The target is the bacterial UPF0102 protein E4H23_08640.

Target sequence: MDKKTIGLNGEQAAAAYLKNKGFKIIQANYRMAGAEVDIIASTGDILCFIEVKTRKTCDYGAPEAFVTRAKQLKIIRAAKVFSARKPYRQYRVRFDVVSVLRSTDAMACDHLENAFEE

Starting minibinder sequence: MRRRRELPGQFFVLDEDGELVAFDVIFDRRTRIATVFRTGRPEVPVRIKLKGEPETPFDLFRALLAQ

Computed backbone of the complex, before any changes:
Amino acid sequence: MDKKTIGLNGEQAAAAYLKNKGFKIIQANYRMAGAEVDIIASTGDILCFIEVKTRKTCDYGAPEAFVTRAKQLKIIRAAKVFSARKPYRQYRVRFDVVSVLRSTDAMACDHLENAFEE
Amino acid sequence: MRRRRELPGQFFVLDEDGELVAFDVIFDRRTRIATVFRTGRPEVPVRIKLKGEPETPFDLFRALLAQ
Repeated sequence: MDKKTIGLNGEQAAAAYLKNKGFKIIQANYRMAGAEVDIIASTGDILCFIEVKTRKTCDYGAPEAFVTRAKQLKIIRAAKVFSARKPYRQYRVRFDVVSVLRSTDAMACDHLENAFEE
Repeated sequence: MRRRRELPGQFFVLDEDGELVAFDVIFDRRTRIATVFRTGRPEVPVRIKLKGEPETPFDLFRALLAQ
């Protein structure tokens, strides 16, 4: 599996996970101002900008949930543009990470709410 | 509250057509039994006794893969 294929499967699993938790998926792979946000989803009055991190089970240790400050700032910038749109102005903004652990034909998700803040 | 008796998890399996099929898992820490069922179909569970005591959903996933 190349990197593209692994990442796409992980994002699909993350979206399915969020839907099962009652989130509404608003948009995937949003690009703005040189940033890409993997998933934008809402739960109640919270608008979540979600980074998906996928790792294979053959990699020892816990899946990484860390997002560099440089990446955080890009996501925050994109989130400011997105959330200024009329239907989203009243939402509270949150930045989450969904970690995906992948084997050959199975995946598991772990959701870290409020992974970083502005 | 440090630990709950049940450790929930959800995992996804790719079928032969490449479609994701979702499964829910509930691990009972006292009995060490993982109850696995397809999401939305809890009436057909599979119960698996695990040797270890997974602490996180990822530990649970790894333990199930080892079965």

All structures and binding effects are predictions from computer-modelled interfaces, not measurements.

The first design carries Q10W, which in the predictions appears to compromise binding. Binder Q10, on the first strand, hydrogen-bonds to target N20 and rests against it. Tryptophan instead lies against target Y17 and K21 and forms a backbone hydrogen bond with C109. Elsewhere, binder L20 loses target A13 and binder L65 loses target S103. The losses may outweigh the new contacts, and the starting sequence remains the working design.

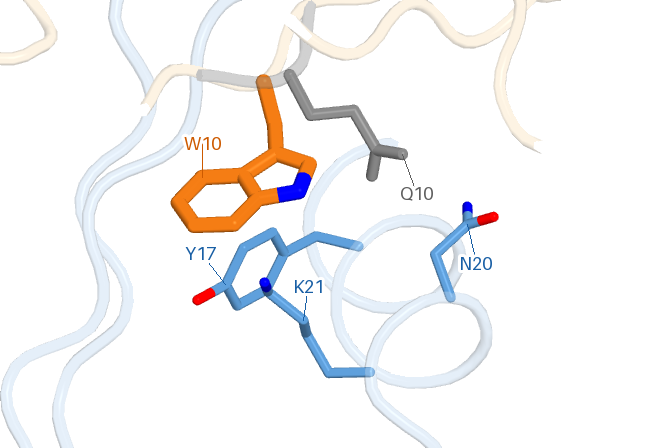
Q10W is shown with the old side chain in gray, the new one in orange, and target Y17, N20 and K21 in blue. Throughout, dashed lines are the polar contacts of just the one model drawn; the text goes by what most predictions agree on, which may be fewer bonds.

The F61L change seems to hurt predicted binding severely. Binder F61 projects from the helix onto target T57, L101, A106, M107 and A108, a largely nonpolar patch. With leucine, the binder cannot be placed reliably on the target. A smaller, branched side chain probably cannot cover the surface that the flat ring spans.

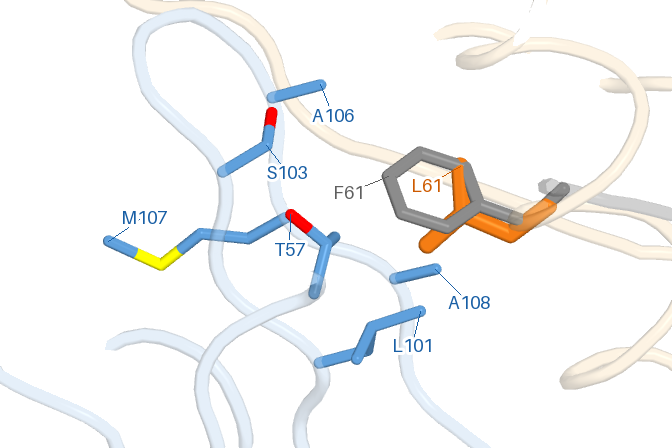
F61L is shown with target T57, L101, S103, A106, M107 and A108.

According to the model, L20I+F58R likely diminishes binding greatly. Binder L20, on the second strand, contacts target Q12 and A13, while F58 on the binder helix lies across target S99 to L101 and A108 to D110. The variant has no dependable binding geometry. Burying a charge in place of the ring could be costly, even near target D110, but that effect cannot be separated from L20I.

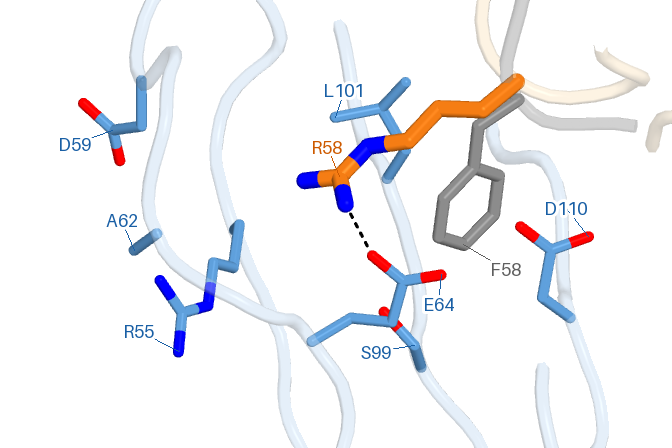
F58R is shown with target residues including R55, S99, L101 and D110.

V13F+L20I is expected to weaken the complex substantially. Binder V13, on the first strand, only grazes target D105 and A106, and the new contacts are too uncertain to describe. Phenylalanine may be too bulky there, or isoleucine, which branches closer to the backbone than leucine, may fit poorly against target Q12 and A13.

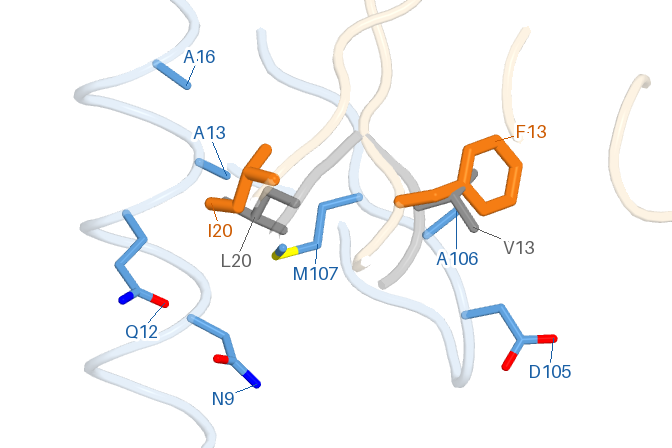
V13F+L20I is shown with target residues including Q12, A13, D105 and A106.

In the calculations, F11Y+F12L+F61L appears to compromise binding badly. On the binder's first strand, F11 contacts target A108, while F12 rests on target A16 and Y17 and pairs its backbone with M107. No convincing complex emerges after the substitutions. F61L was already very damaging alone, so this design says little about the other two.

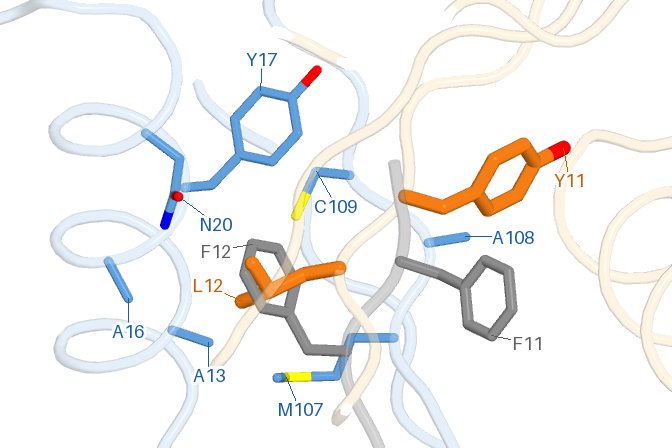
F11Y and F12L are shown with target residues including A16, Y17, M107 and A108.

The F61M change seems to do considerable harm to modelled binding. Methionine keeps this helix position hydrophobic, yet the ring's contacts around target L101 and M107 give way to an uncertain placement. Together with the leucine result, this suggests that the patch needs the breadth and rigidity of phenylalanine as well as its nonpolar character.

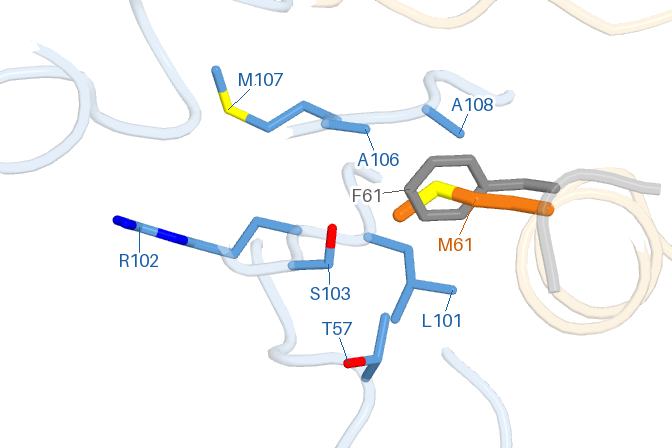
F61M is shown with target residues including T57, L101, M107 and A108.

The model indicates that Q10M+F12T+L14A likely reduces binding sharply. Methionine lacks the amide that binder Q10 offers target N20, and threonine has much less surface than binder F12 to lay on target A16 and Y17. Binder L14 bonds to target D105 through its backbone, which alanine could in principle still do. The bound arrangement is unresolved, and no single substitution can be blamed.

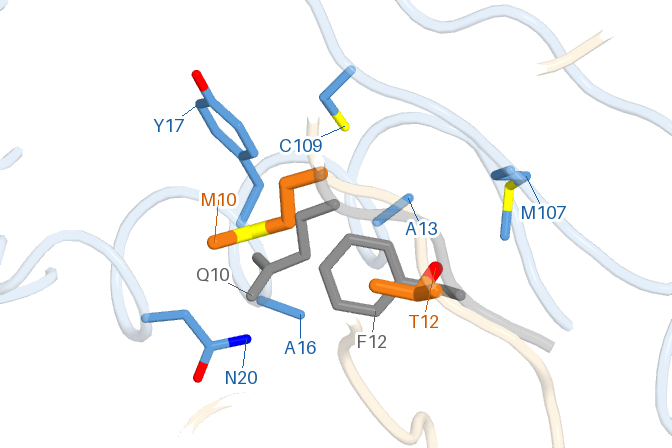
Q10M and F12T are shown with target residues including A16, Y17 and N20.

L14P is expected to strengthen the complex with the target. This first-strand position gives up its backbone hydrogen bond with target D105, and the proline settles against target L8. Binder L20 gains contacts with target A16 and M107, while binder F11 eases away from target A108. Proline restricts the backbone and may favor a strand shape that seats the nearby nonpolar residues better. The working design now includes L14P.

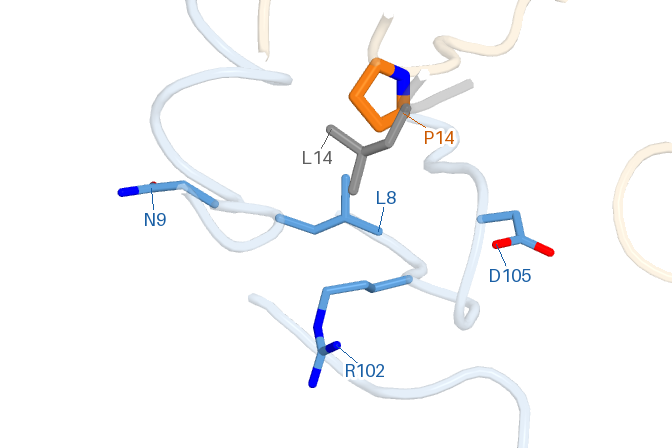
L14P is shown with target L8, N9, R102 and D105.

Against this new working design, V13P+F58Y+R62E appears to compromise predicted binding heavily. Beforehand, binder R62 hydrogen-bonds to the backbone of target G61 and leans on L101, and binder F58 sits among target P63, S99, L101 and A108 to D110. The variant yields no trustworthy interface. Glutamate cannot donate arginine's hydrogen bond, tyrosine adds a hydroxyl to a closely surrounded ring, and a second consecutive proline may distort the binder strand. Any of these could contribute.

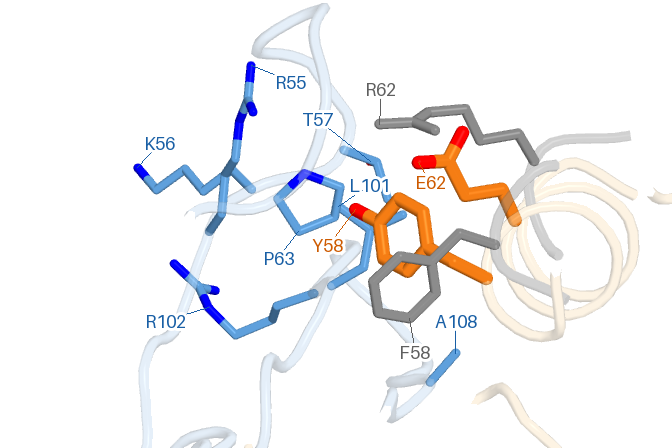
F58Y and R62E are laid onto the earlier design's pose, with target residues including R55, P63, L101 and A108.

The F61L change, now made alongside P14, again seems to hurt computed binding severely. Here the contacts can be compared: leucine keeps target M107 and A108 but no longer reaches T57, L101 or A106. Binder L20 loses target A16, binder L65 loses target S103, and binder R62 comes close to the similarly charged target R55. Binder Q10 gains contact with target N20, evidently without compensating. The pattern supports the inference that leucine underfills the site.

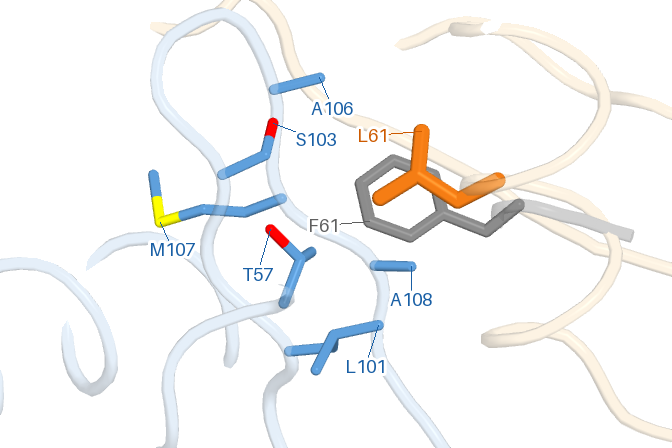
F61L is shown beside target T57, L101, S103, A106, M107 and A108.

By the model's estimate, L20F+L65Y likely diminishes binding by a wide margin. In the working design, binder L20 fits among target Q12, A13, A16 and M107, and L65, near the end of the binder helix, meets target T57 and S103. With aromatic residues at both positions, the placement becomes unreliable. Crowding at either site is a plausible cause.

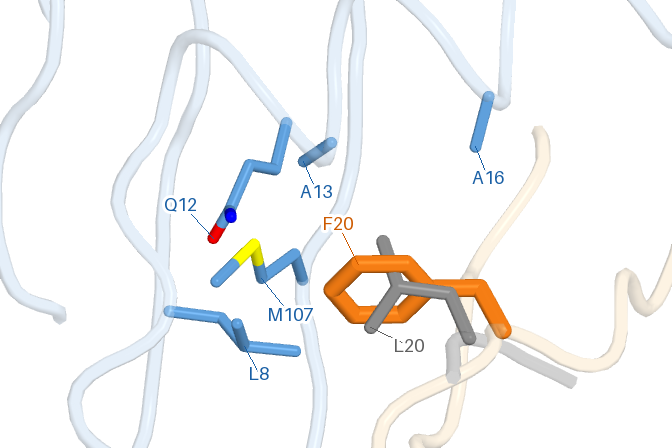
L20F is shown with target L8, Q12, A13, A16 and M107.

R4P+F23V+F61L is expected to leave the complex much weaker. Neither binder R4, in a loop, nor binder F23, on the second strand, touches the target consistently, and the variant's contacts cannot be assigned. Losing the ring at binder position 61 could explain the result by itself, although the other substitutions might also disturb the binder's fold.

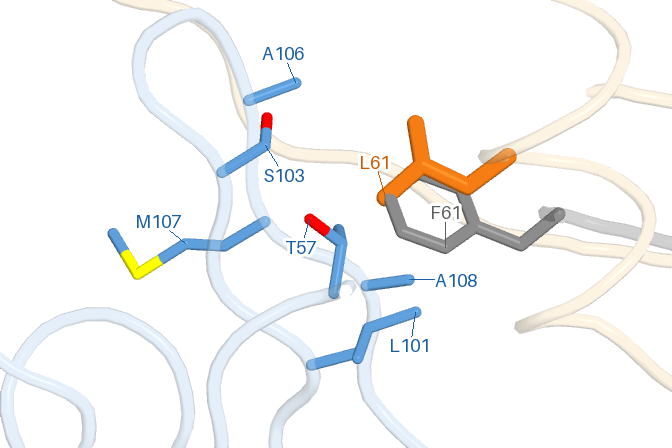
F61L is shown among target T57, L101, S103, A106, M107 and A108.

In the predictions, F11I appears to be neutral. Binder F11 only skims target A106, M107 and A108, and isoleucine similarly brushes the first two. Binder L20 loses target A16 at no evident net cost. This lightly engaged strand position seems not to need a ring. The working design keeps F11.

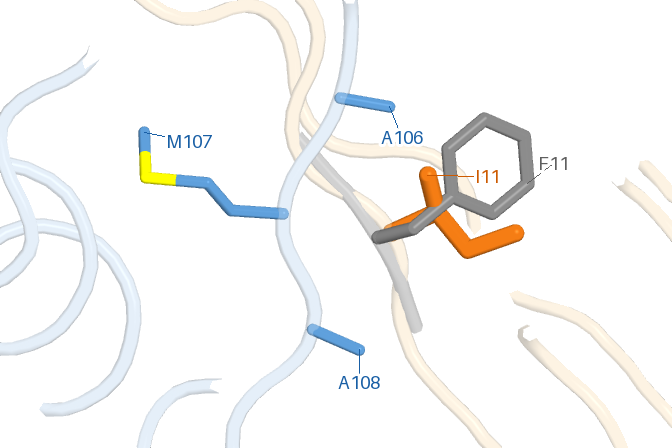
F11I is shown with target A106, M107 and A108.

The L20A+F61Y+L65M combination seems to hurt predicted binding greatly. Alanine removes most of the side chain that meets target Q12, A13, A16 and M107. Tyrosine brings a hydroxyl to the largely nonpolar patch around target L101, and methionine puts a more flexible chain beside target T57 and S103. No well-defined complex results, so these possible costs cannot be told apart.

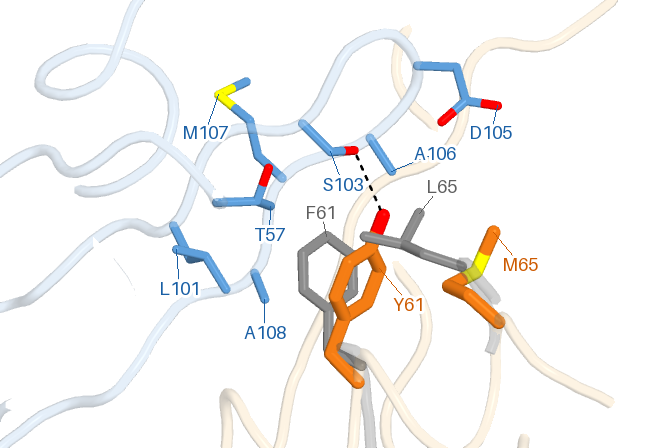
F61Y and L65M are shown with target residues including T57, L101, S103 and M107.

According to the model, Q10W+A22S likely enhances binding. Binder Q10 and A22 both have only marginal contact in the working design. Tryptophan now lies against target Y17 and K21 and pairs its backbone with C109, while serine, on the second strand, hydrogen-bonds to target N20. Binder F11 gains target A108 and binder F61 gains target S103, although binder L20 loses target A16.

Q10W alone was unfavorable in the starting sequence, where it removed a hydrogen bond to target N20. Serine may supply that polar partner while tryptophan adds packing, but binder P14 is also present now and A22S is not tested alone. Both substitutions enter the working design.

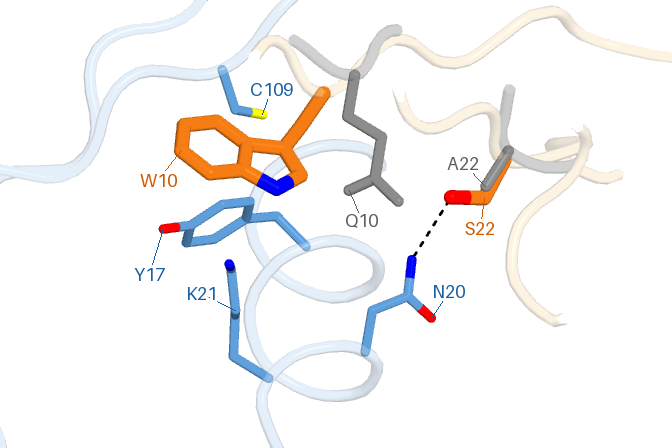
Q10W+A22S is shown with target Y17, N20, K21 and C109.

F11Y+F12K+P14D is expected to weaken the complex drastically. Binder F12 occupies a hydrophobic site formed by target A13, A16, Y17 and C109. Binder F11 contacts target A108, and binder P14 lightly touches target D105. The variant cannot be positioned with confidence. Lysine in the hydrophobic site is a plausible liability, as is an aspartate that releases the proline's restraint and adds negative charge near target D105, but neither is isolated.

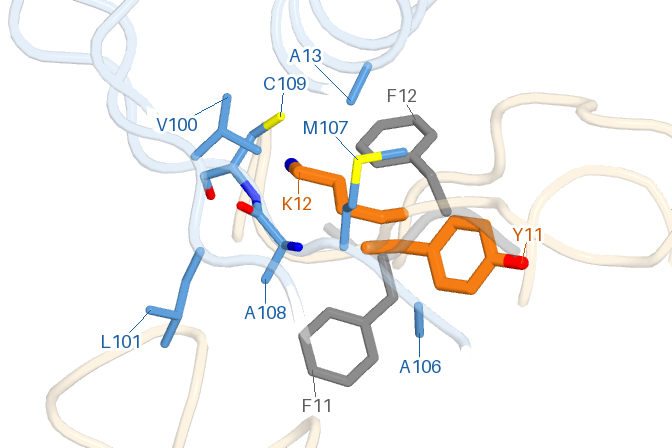
F11Y and F12K are laid onto the earlier design's pose, with target residues including A13, M107, A108 and C109.

In the calculations, L20Q appears to compromise binding severely. Binder L20 nestles against target Q12, A13 and M107, whereas glutamine leaves no reliable interface. The two side chains are of broadly similar size, so the likely problem is a polar amide in a site suited to hydrocarbon.

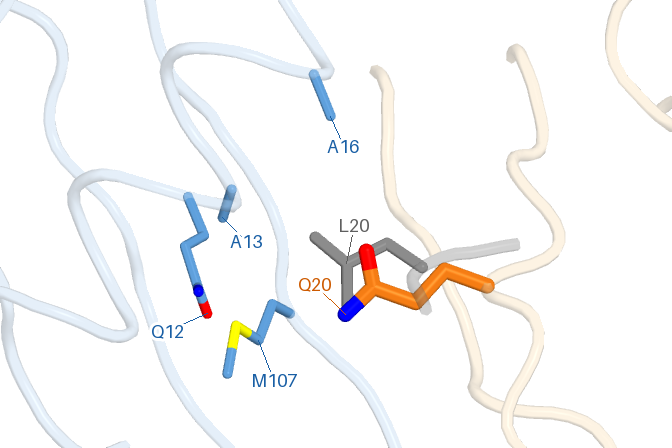
L20Q is shown with target Q12, A13, A16 and M107.

The M1R+F11I+P57V combination seems to help predicted binding. Binder position 1, in a loop, has no persistent target contact as either residue. Binder I11 trades the ring's packing against target A108 for glancing contact with A106 and M107, and binder V57 rests on target D110 as the proline did. Binder W10 gains contact with target N20 but loses its backbone bond to C109, and binder F61 loses target S103. These contacts do not explain the gain. F11I was neutral earlier, but no substitution can be credited individually, and all three are kept.

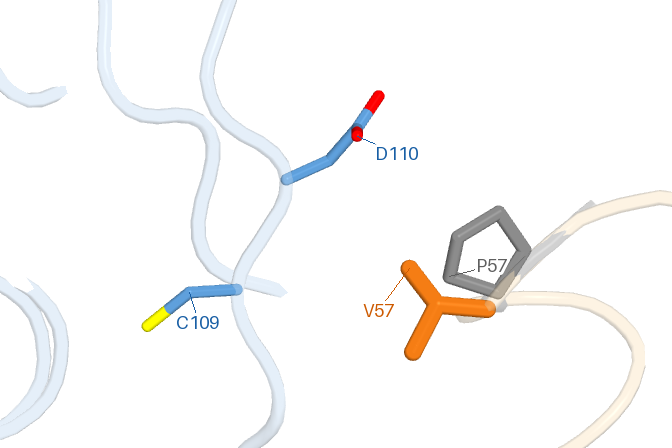
P57V is shown with target C109 and D110.

The best design overall carries M1R+Q10W+F11I+L14P+A22S+P57V. It is predicted to bind far better than the starting sequence, and its interface is modelled with confidence.

Final sequence: RRRRRELPGWIFVPDEDGELVSFDVIFDRRTRIATVFRTGRPEVPVRIKLKGEPETVFDLFRALLAQ

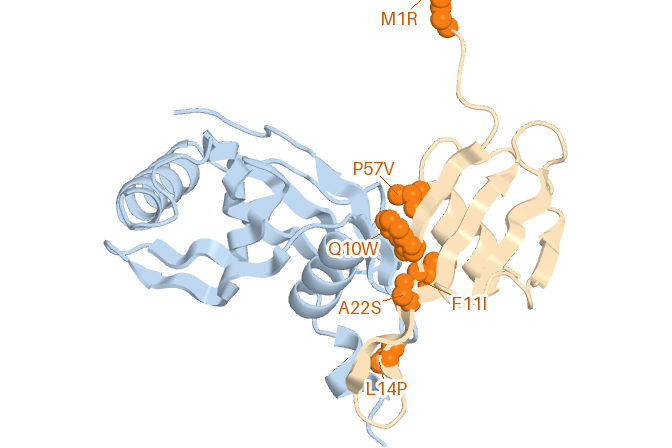
The whole final complex is shown with the target in pale blue, the binder in pale orange, and side chains that differ from the start as orange spheres.

For this target, the predictions favor a closely fitted hydrophobic interface built from the binder's helix and two strands. On the helix, binder F58 and F61 cover the target strands around L101 and A108, supported by binder R62, which hydrogen-bonds to the backbone of target D59 and G61, and by binder L65 against target S103. The case for phenylalanine is clearest at position 61. On the strands, binder F12 lies against target A16, Y17 and C109 and pairs its backbone with M107, while binder L20 supplies a medium-sized nonpolar side chain to target Q12, A13 and M107.

Around this core, the predictions favor proline at binder position 14, and tryptophan at 10 accompanied by a serine at 22 that bonds to target N20. Binder position 11 accepts phenylalanine or isoleucine, and binder R1 and V57 are supported only as part of a combination. The clearest things to avoid are leucine or methionine at binder position 61 and a polar residue such as glutamine at 20. Replacing binder F12 or F58, or changing the size or branching of L20, is also disfavored, although that evidence comes only from designs with several substitutions.